The target was the ECF RNA polymerase sigma factor SigW from Desulfovibrionaceae, or possibly one domain of it. The site was a mostly helical surface, with valines and aromatic residues set among charged and polar ones.

The target sequence was: MKEKREAEIVRNILLGEVRLYGDLVREYQGPVYNLMLRMTGDADVSADLAQDAFVRAYEKLETFNQRRRFFPWLYTLALNVARDWLRKEGRDRHVFVEDASVMVREQDRRDESRAMNDRLDGAKAFETVMALDPKYREALILRYRHDFTMQEIASTLGIGVSAVKMRLSRGLDMVRHRFDGGSNP

The starting design was an 88-residue minibinder: PTEEELEAAIEEVEKKALVVRRKIRKVERKIKRRERELGSDDDNDPIIKELKKQLRVLSKEARKPNHKWIMLFTRLQMLKGKNRLANQ

Co-folded model of the target and the binder:
Amino acid sequence: MKEKREAEIVRNILLGEVRLYGDLVREYQGPVYNLMLRMTGDADVSADLAQDAFVRAYEKLETFNQRRRFFPWLYTLALNVARDWLRKEGRDRHVFVEDASVMVREQDRRDESRAMNDRLDGAKAFETVMALDPKYREALILRYRHDFTMQEIASTLGIGVSAVKMRLSRGLDMVRHRFDGGSNP
Amino acid sequence: PTEEELEAAIEEVEKKALVVRRKIRKVERKIKRRERELGSDDDNDPIIKELKKQLRVLSKEARKPNHKWIMLFTRLQMLKGKNRLANQ
Repeated sequence: MKEKREAEIVRNILLGEVRLYGDLVREYQGPVYNLMLRMTGDADVSADLAQDAFVRAYEKLETFNQRRRFFPWLYTLALNVARDWLRKEGRDRHVFVEDASVMVREQDRRDESRAMNDRLDGAKAFETVMALDPKYREALILRYRHDFTMQEIASTLGIGVSAVKMRLSRGLDMVRHRFDGGSNP
Repeated sequence: PTEEELEAAIEEVEKKALVVRRKIRKVERKIKRRERELGSDDDNDPIIKELKKQLRVLSKEARKPNHKWIMLFTRLQMLKGKNRLANQ
């Protein structure tokens, strides 16, 4: 969904057209669900949290800055929904699953894999990224799967832009290293 | 719940949401009619102020069915993918 069209859609939703919000759900339910899956490791919990994220985003839609992109704003809300749930479950030590290789909804896997492999110019880039330490993986997903700017990644993850650049640089080095058949003979 | 059960629940909520949405559209048409009578968008006109107050009340009435609609619709989208894989 194009950014200019999204701002118009948001304005019309605020005027009462809830079916247009359904278009935002169709566009982003996959990425939001897969985020929840990487954070919880549980398909049913992830569906519940994805619903909660879209409901909360609707409740807060009046506060959305229409000069900004909708999806980074939604993604930040979704992270907070998942973090609140993890805290209530006493699972605060690790926000994301360690290995996310199988933490992609099966119906999404083909498209997610192709998109990441194309952006990183590597046939196994998706699998490599999903196996990385979460801090590198999540930054790479935002940058290369979802086209977030450095500032959007920083705001979403609650870290500085310098930290974002470092995570992306280290993450890319790890991905390229594994494409070359591994570094440690 | 099945896709059919979710679709039926969505239809029930849409009936309630449509009632409120029709009221909203009626007030919106009254605002547009008044603006044509004035020849301008006058937010300080007493009739337009009252009509916009009615819109705010109706928008609050729409929130509950819209929230339920969004919950059901989101679950339906997730379930459609799951069932498609199961049927293959």

All structures and outcomes described here were predicted by a model, and none was measured in an experiment.

The binder's second helix made most of the starting interface. Its W69 and F73 lay along the target from V18 to R26, its I70 sat among target V18, Y21, V55 and Y58, and its M78 reached target Q29, Y33, A47 and A50. The first helix added salt bridges from E14 to target R19 and from R25 to target E17. Every mutation was made in the binder, on the best design so far, which I call the parent.

With M78V and L85G, both in the second helix, the predicted grip on the target was no tighter or looser than before. Valine kept methionine's contacts with target Y33 and A47 but fell short of Q29 and A50, while glycine gave up leucine's packing against target E106 and Q107. Binder Q77 picked up target V25, so the losses were perhaps minor or compensated. The starting design remained the parent.

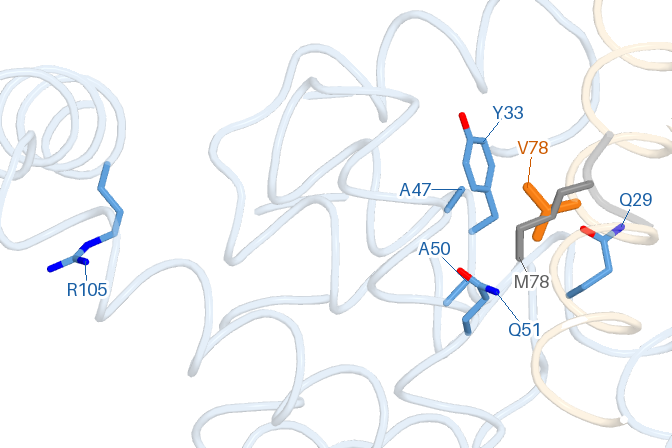
M78V near target Q29, Y33, A47 and A50, with the old side chain gray, the new one orange and the target's residues blue. Throughout, dashed lines are the polar contacts of just the one model drawn; the text goes by what most predictions agree on, which may be fewer bonds.

Following E14F in the first helix and N66L in the second, the complex showed impaired binding in the model. Phenylalanine replaced the salt bridge to target R19 with packing against V18 and R19. Leucine touched target V55 and Y58 but could not make asparagine's hydrogen bond to Y58. The binder also shifted, and its I70 lost target V18. Either missing polar interaction could have been responsible, and neither mutation was kept.

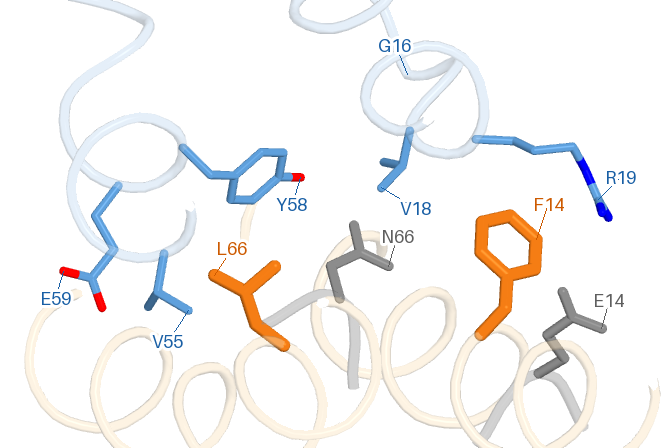
N66L and E14F with target V18, R19, V55 and Y58.

For N66Y alone, predicted binding was on par with the parent's. Tyrosine lay against target V18 and Y58, as asparagine had, and hydrogen-bonded to the backbone of target G16 in place of Y58. This looked like an even exchange, and the parent stayed.

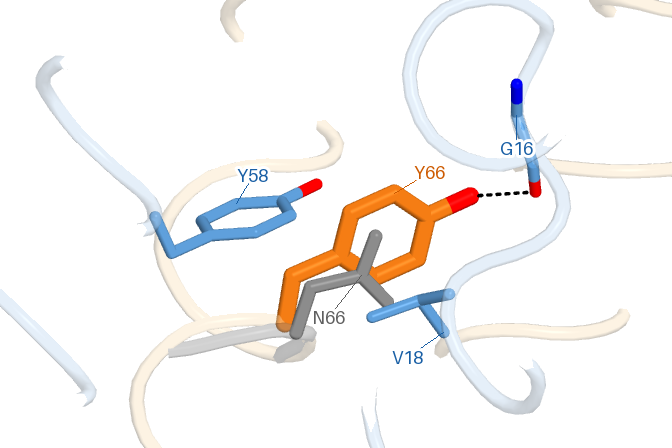
N66Y beside target G16, V18 and Y58.

The G81I design, altered late in the second helix, had a far tighter predicted grip. Glycine had only grazed target Q107, whereas isoleucine packed against target Q29, Y33 and V104. Nearby, binder Q77, M78 and K82 gained contacts with target V25, Q51 and A47, respectively, although binder N66 lost target Y58. The new side chain probably covered exposed nonpolar surface, and replacing a flexible glycine may also have steadied the helix. This design became the parent.

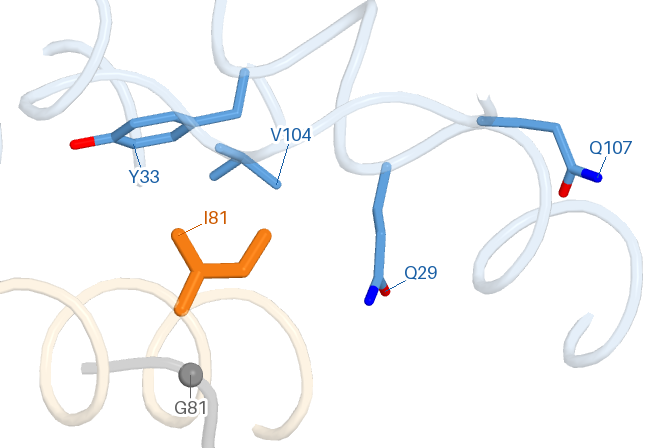
G81I with target Q29, Y33, V104 and Q107.

After R21A, F73R and R84L, modelled binding was impaired. In the first helix, alanine lost the salt bridge to target E17. In the second, the phenylalanine ring had covered target G22, V25 and R26, and arginine found no lasting contact there; position 84 had hardly been involved. A glycine in a helix leaves a shallow hollow well suited to a flat ring, so I suspected F73R most, though it was not tested alone. All three were dropped.

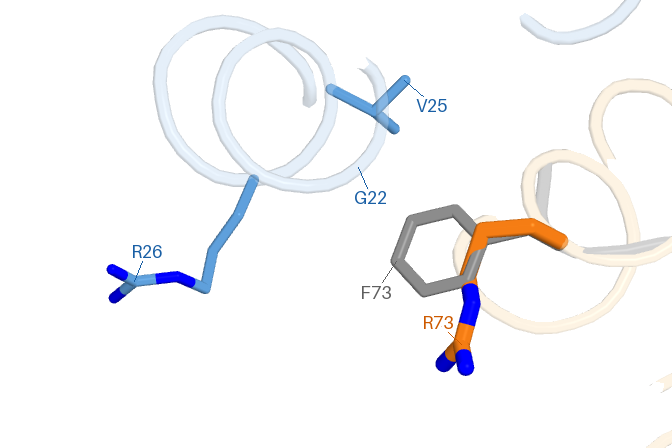
F73R opposite target G22, V25 and R26.

For A17V with R75A, one in each helix, predicted binding was stronger than the parent's. Valine just brushed target V18, where alanine had made no stable contact, and shortening R75 removed most of its packing against target Q51. Those contacts did little to explain the gain. It may have come from elsewhere in the first helix, where L18 now met target R19, R21 hydrogen-bonded to the backbone of target L15, and R25 paired with target E17. Both mutations were carried forward.

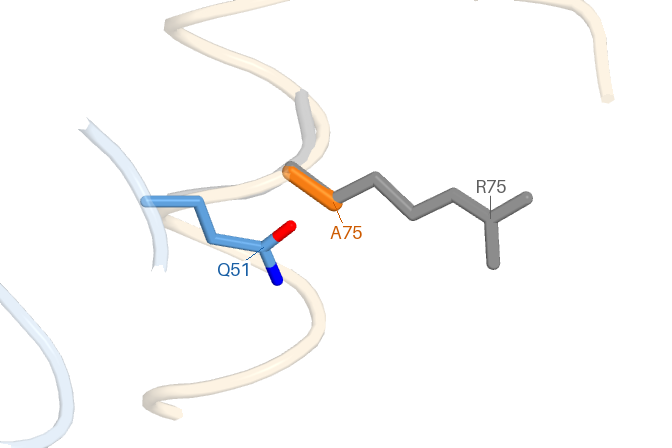
R75A beside target Q51.

With I70G, M71Y and Q77H, all in the second helix, the computed grip was far looser. Isoleucine had filled the space among target V18, Y21, V55 and Y58, and glycine scarcely reached the last two. Tyrosine kept the backbone hydrogen bond to target Q51 but lost V55, histidine met target G22 in place of V25, and the binder shifted. Emptying a hydrophobic pocket seemed the likeliest cause, though the three effects could not be separated. The parent was retained.

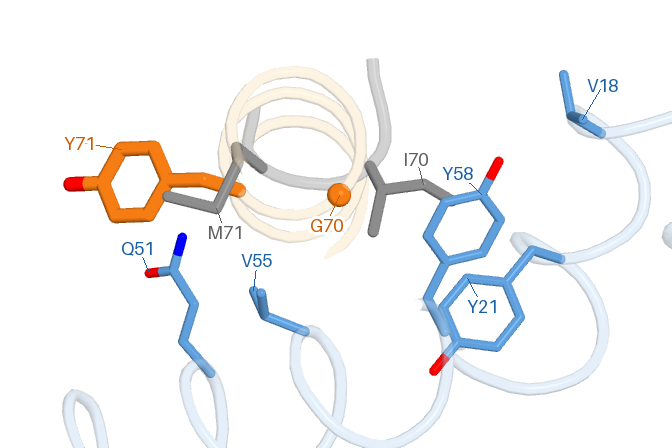
I70G and M71Y among target V18, Y21, Q51, V55 and Y58.

Following T74N, in the middle of the binding face, the complex was predicted to bind less well. Threonine had touched target V25 and hydrogen-bonded to Q51. Asparagine contacted target V25, Q51 and F54 without that bond. A larger polar group pressed against nonpolar neighbors probably paid for shedding its water and got little back. The mutation was not kept.

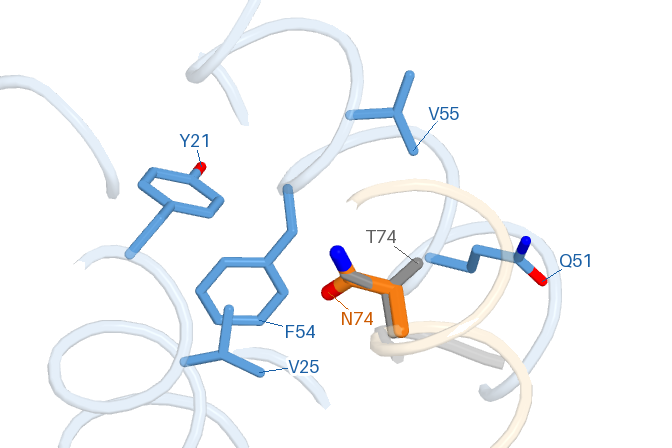
T74N with target V25, Q51 and F54.

For R21D with K82Q, expected binding was level with the parent's. Aspartate lost arginine's salt bridge to target E17 and its hydrogen bond to the L15 backbone. Near the end of the second helix, glutamine replaced lysine's salt bridge to target D44 with a hydrogen bond and stayed against A47. Neither charge pair appeared essential, as is common where water competes for the charges. The parent was unchanged.

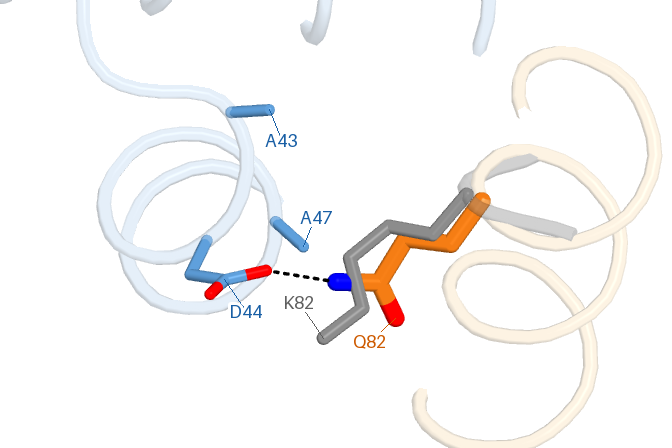
K82Q near target A43, D44 and A47.

The design combining R21W, I70G and R84P had a far looser predicted grip. Tryptophan traded arginine's polar interactions for packing against target L14 and L15, glycine again vacated the pocket by target V55 and Y58, and the binder moved. Position 84 made no lasting contact before or after, though proline could have disturbed the helix. Two large losses now shared I70G, which pointed to the pocket without isolating it. None of these mutations went forward.

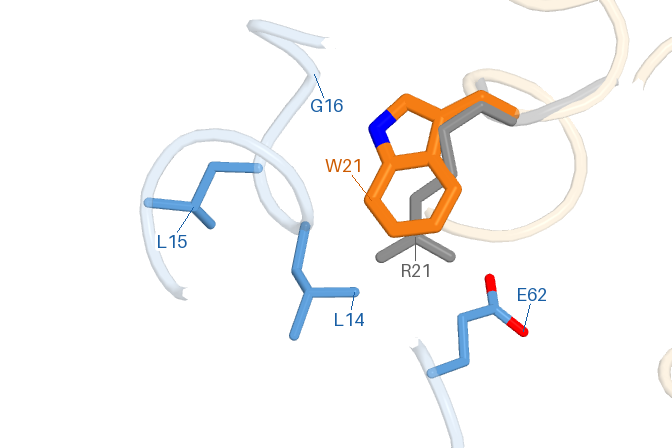
R21W near target L14, L15 and G16, with the old binder superimposed on the new pose.

After I70D and I81H, predicted binding was severely impaired. The model could not place the binder with confidence, so there were no new contacts to interpret. Both isoleucines had occupied largely nonpolar patches, one around target Y21 and V55 and the other around target Y33 and V104. Burying a carboxylate in the first would be costly, and histidine may have suited the second poorly. The design was set aside.

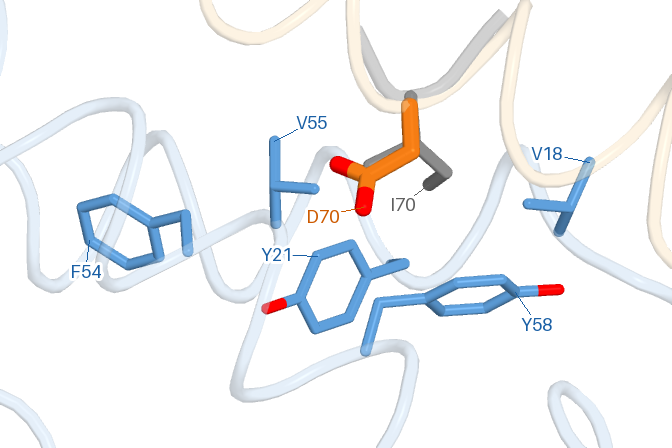
I70D with target V18, Y21, V55 and Y58.

For R21Q with R56E, computed binding was about equal to the parent's. Glutamine lost the salt bridge to target E17 but still lay against that residue, and it hydrogen-bonded to the target backbone at G16 instead of L15. Position 56, in the second helix, had no persistent contact with either charge. Binder R21 again seemed replaceable, and the parent stayed.

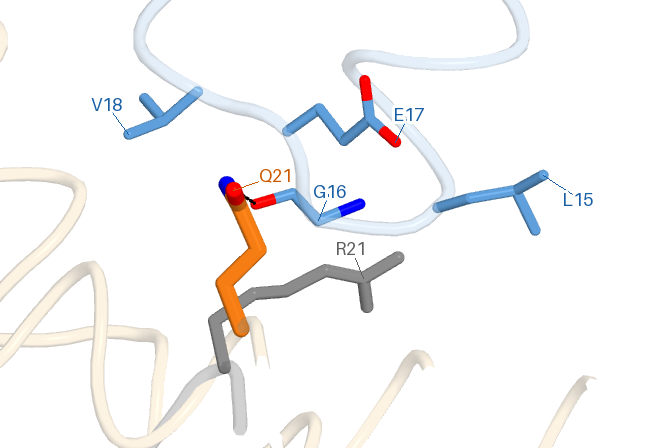
R21Q beside target L15, G16 and E17.

The I81L design's predicted grip was neither tighter nor looser. Leucine covered the same target residues as isoleucine, Q29, Y33 and V104, with some contacts gained and lost nearby. This patch apparently accepted an aliphatic side chain of that size regardless of its branching. Isoleucine was retained.

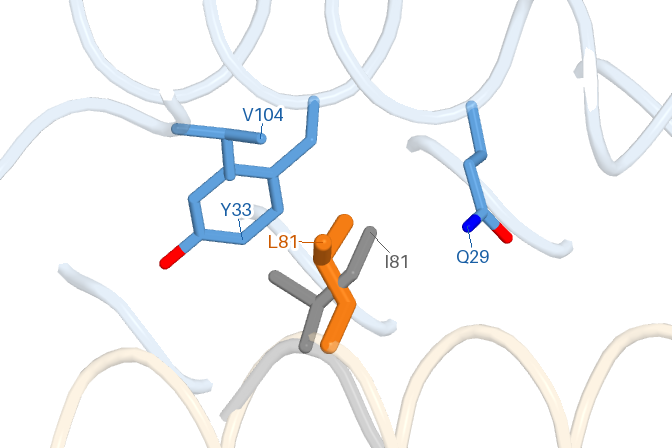
I81L against target Q29, Y33 and V104.

Following E28L, S59L and I70V, the complex showed improved binding in the model. Neither E28 in the first helix nor S59 in the second had held a stable contact, and both leucines now packed against target L15. Valine lost target V18 but stayed against Y21, V55 and Y58. Covering the target's leucine from both helices was a plausible source of the gain, while the valine may have helped or merely been tolerated. All three mutations passed into the new parent.

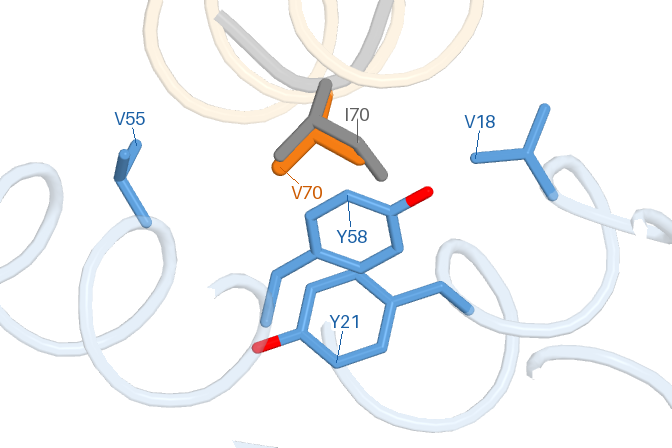
I70V among target V18, Y21, V55 and Y58.

For M71Y on its own, predicted binding was comparable to that of this parent. Methionine's contact with target V55 disappeared, but the hydrogen bond to target Q51 survived, since it used the binder's backbone. The side chain seemed to matter little, which also argued against M71Y having driven the earlier large loss. Methionine stayed.

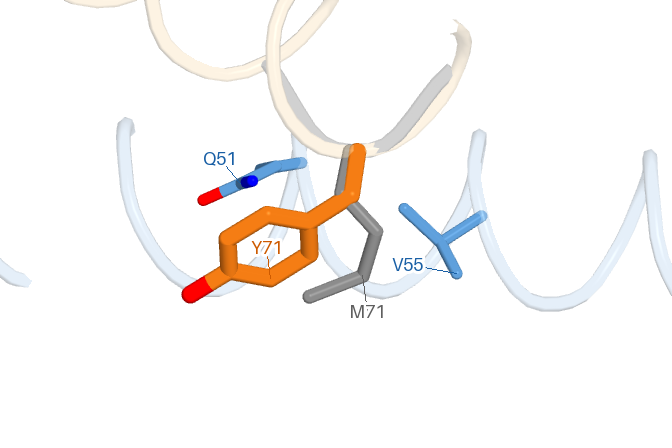
M71Y beside target Q51 and V55.

With R21Q and T74S, the modelled grip was much as before. Arginine had paired with target E17 but also sat near the like charge of target R19. Glutamine gave up both the attraction and the repulsion, and hydrogen-bonded to target E17 and the G16 backbone. Serine touched target Q51 where threonine had touched V25. These exchanges appeared to balance, and neither mutation was adopted.

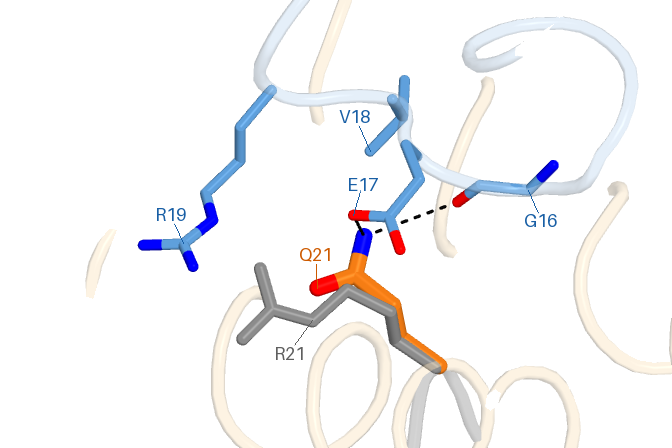
R21Q with target G16, E17 and R19.

After L59Q and N66V, both in the second helix, the complex was predicted to bind more weakly. Glutamine exchanged leucine's packing against target L15 for a hydrogen bond to the L14 backbone. Valine kept target V18 and added Y58, but lost asparagine's hydrogen bond to the G16 backbone. Uncovering the target's leucine or removing a polar group beside its loop could each have contributed. The parent was kept.

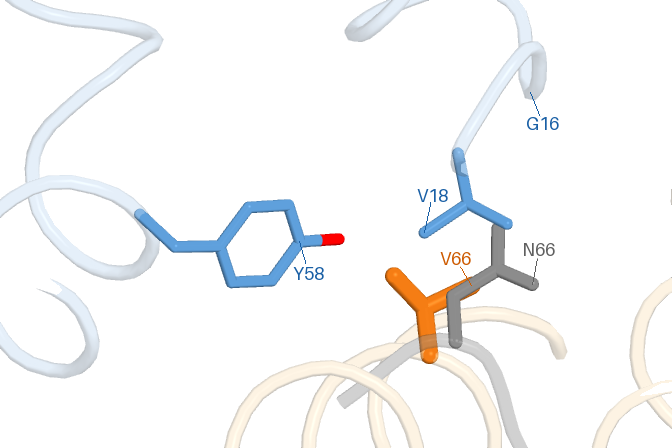
N66V near target G16, V18 and Y58.

For T74S alone, expected binding was on par with the parent's. The contact again moved from target V25 to Q51, while binder M78 gained target F54 and binder N66 lost its hydrogen bond to target G16. Unlike asparagine, serine preserved a small hydroxyl-bearing side chain, which may be why it was tolerated. Threonine remained.

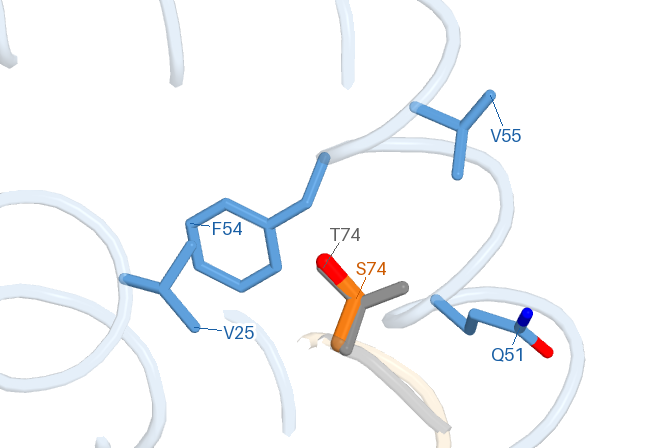
T74S with target V25, Q51 and F54.

The best design overall carried A17V, E28L, S59L, I70V, R75A and G81I. It was predicted to bind far better than the start, with a confidently modelled interface.

Its sequence was: PTEEELEAAIEEVEKKVLVVRRKIRKVLRKIKRRERELGSDDDNDPIIKELKKQLRVLLKEARKPNHKWVMLFTALQMLKIKNRLANQ

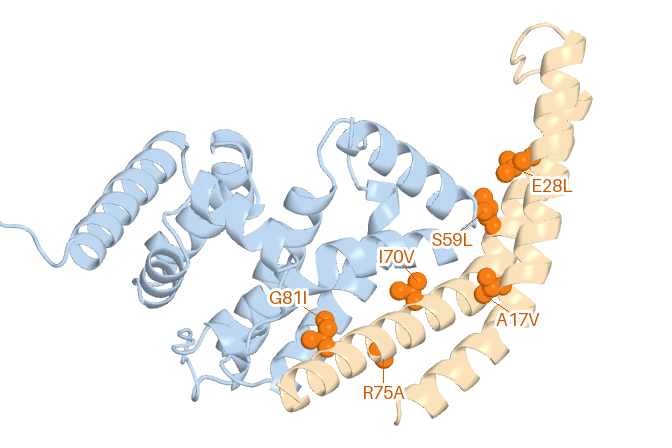
The whole final complex, with the target pale blue, the binder pale orange and the side chains that differ from the start as orange spheres.

Taken together, the predictions favored a long hydrophobic face on the binder's second helix. The clearest evidence was at position 81, where isoleucine or leucine covered target Q29, Y33 and V104. Position 70 suited isoleucine or valine against target Y21, V55 and Y58, and the aromatic F73 lay over target G22 alongside binder W69, which was never varied. Leucines at binder positions 28 and 59 extended the interface over target L15, though their benefit was seen only in combination.

Among the binder's polar positions, the predictions favored a small threonine or serine at 74 and, less certainly, a residue able to hydrogen-bond at 66, such as asparagine or tyrosine. Positions 21, 71, 78 and 82 tolerated some change, and the salt bridges from 21 and 82 appeared dispensable. Asparagine at 74 and glycine at 81 were disfavored in direct comparisons. On the weaker evidence of combined mutations, the predictions also argued against glycine or aspartate at 70, arginine at 73, and purely aliphatic side chains at 66.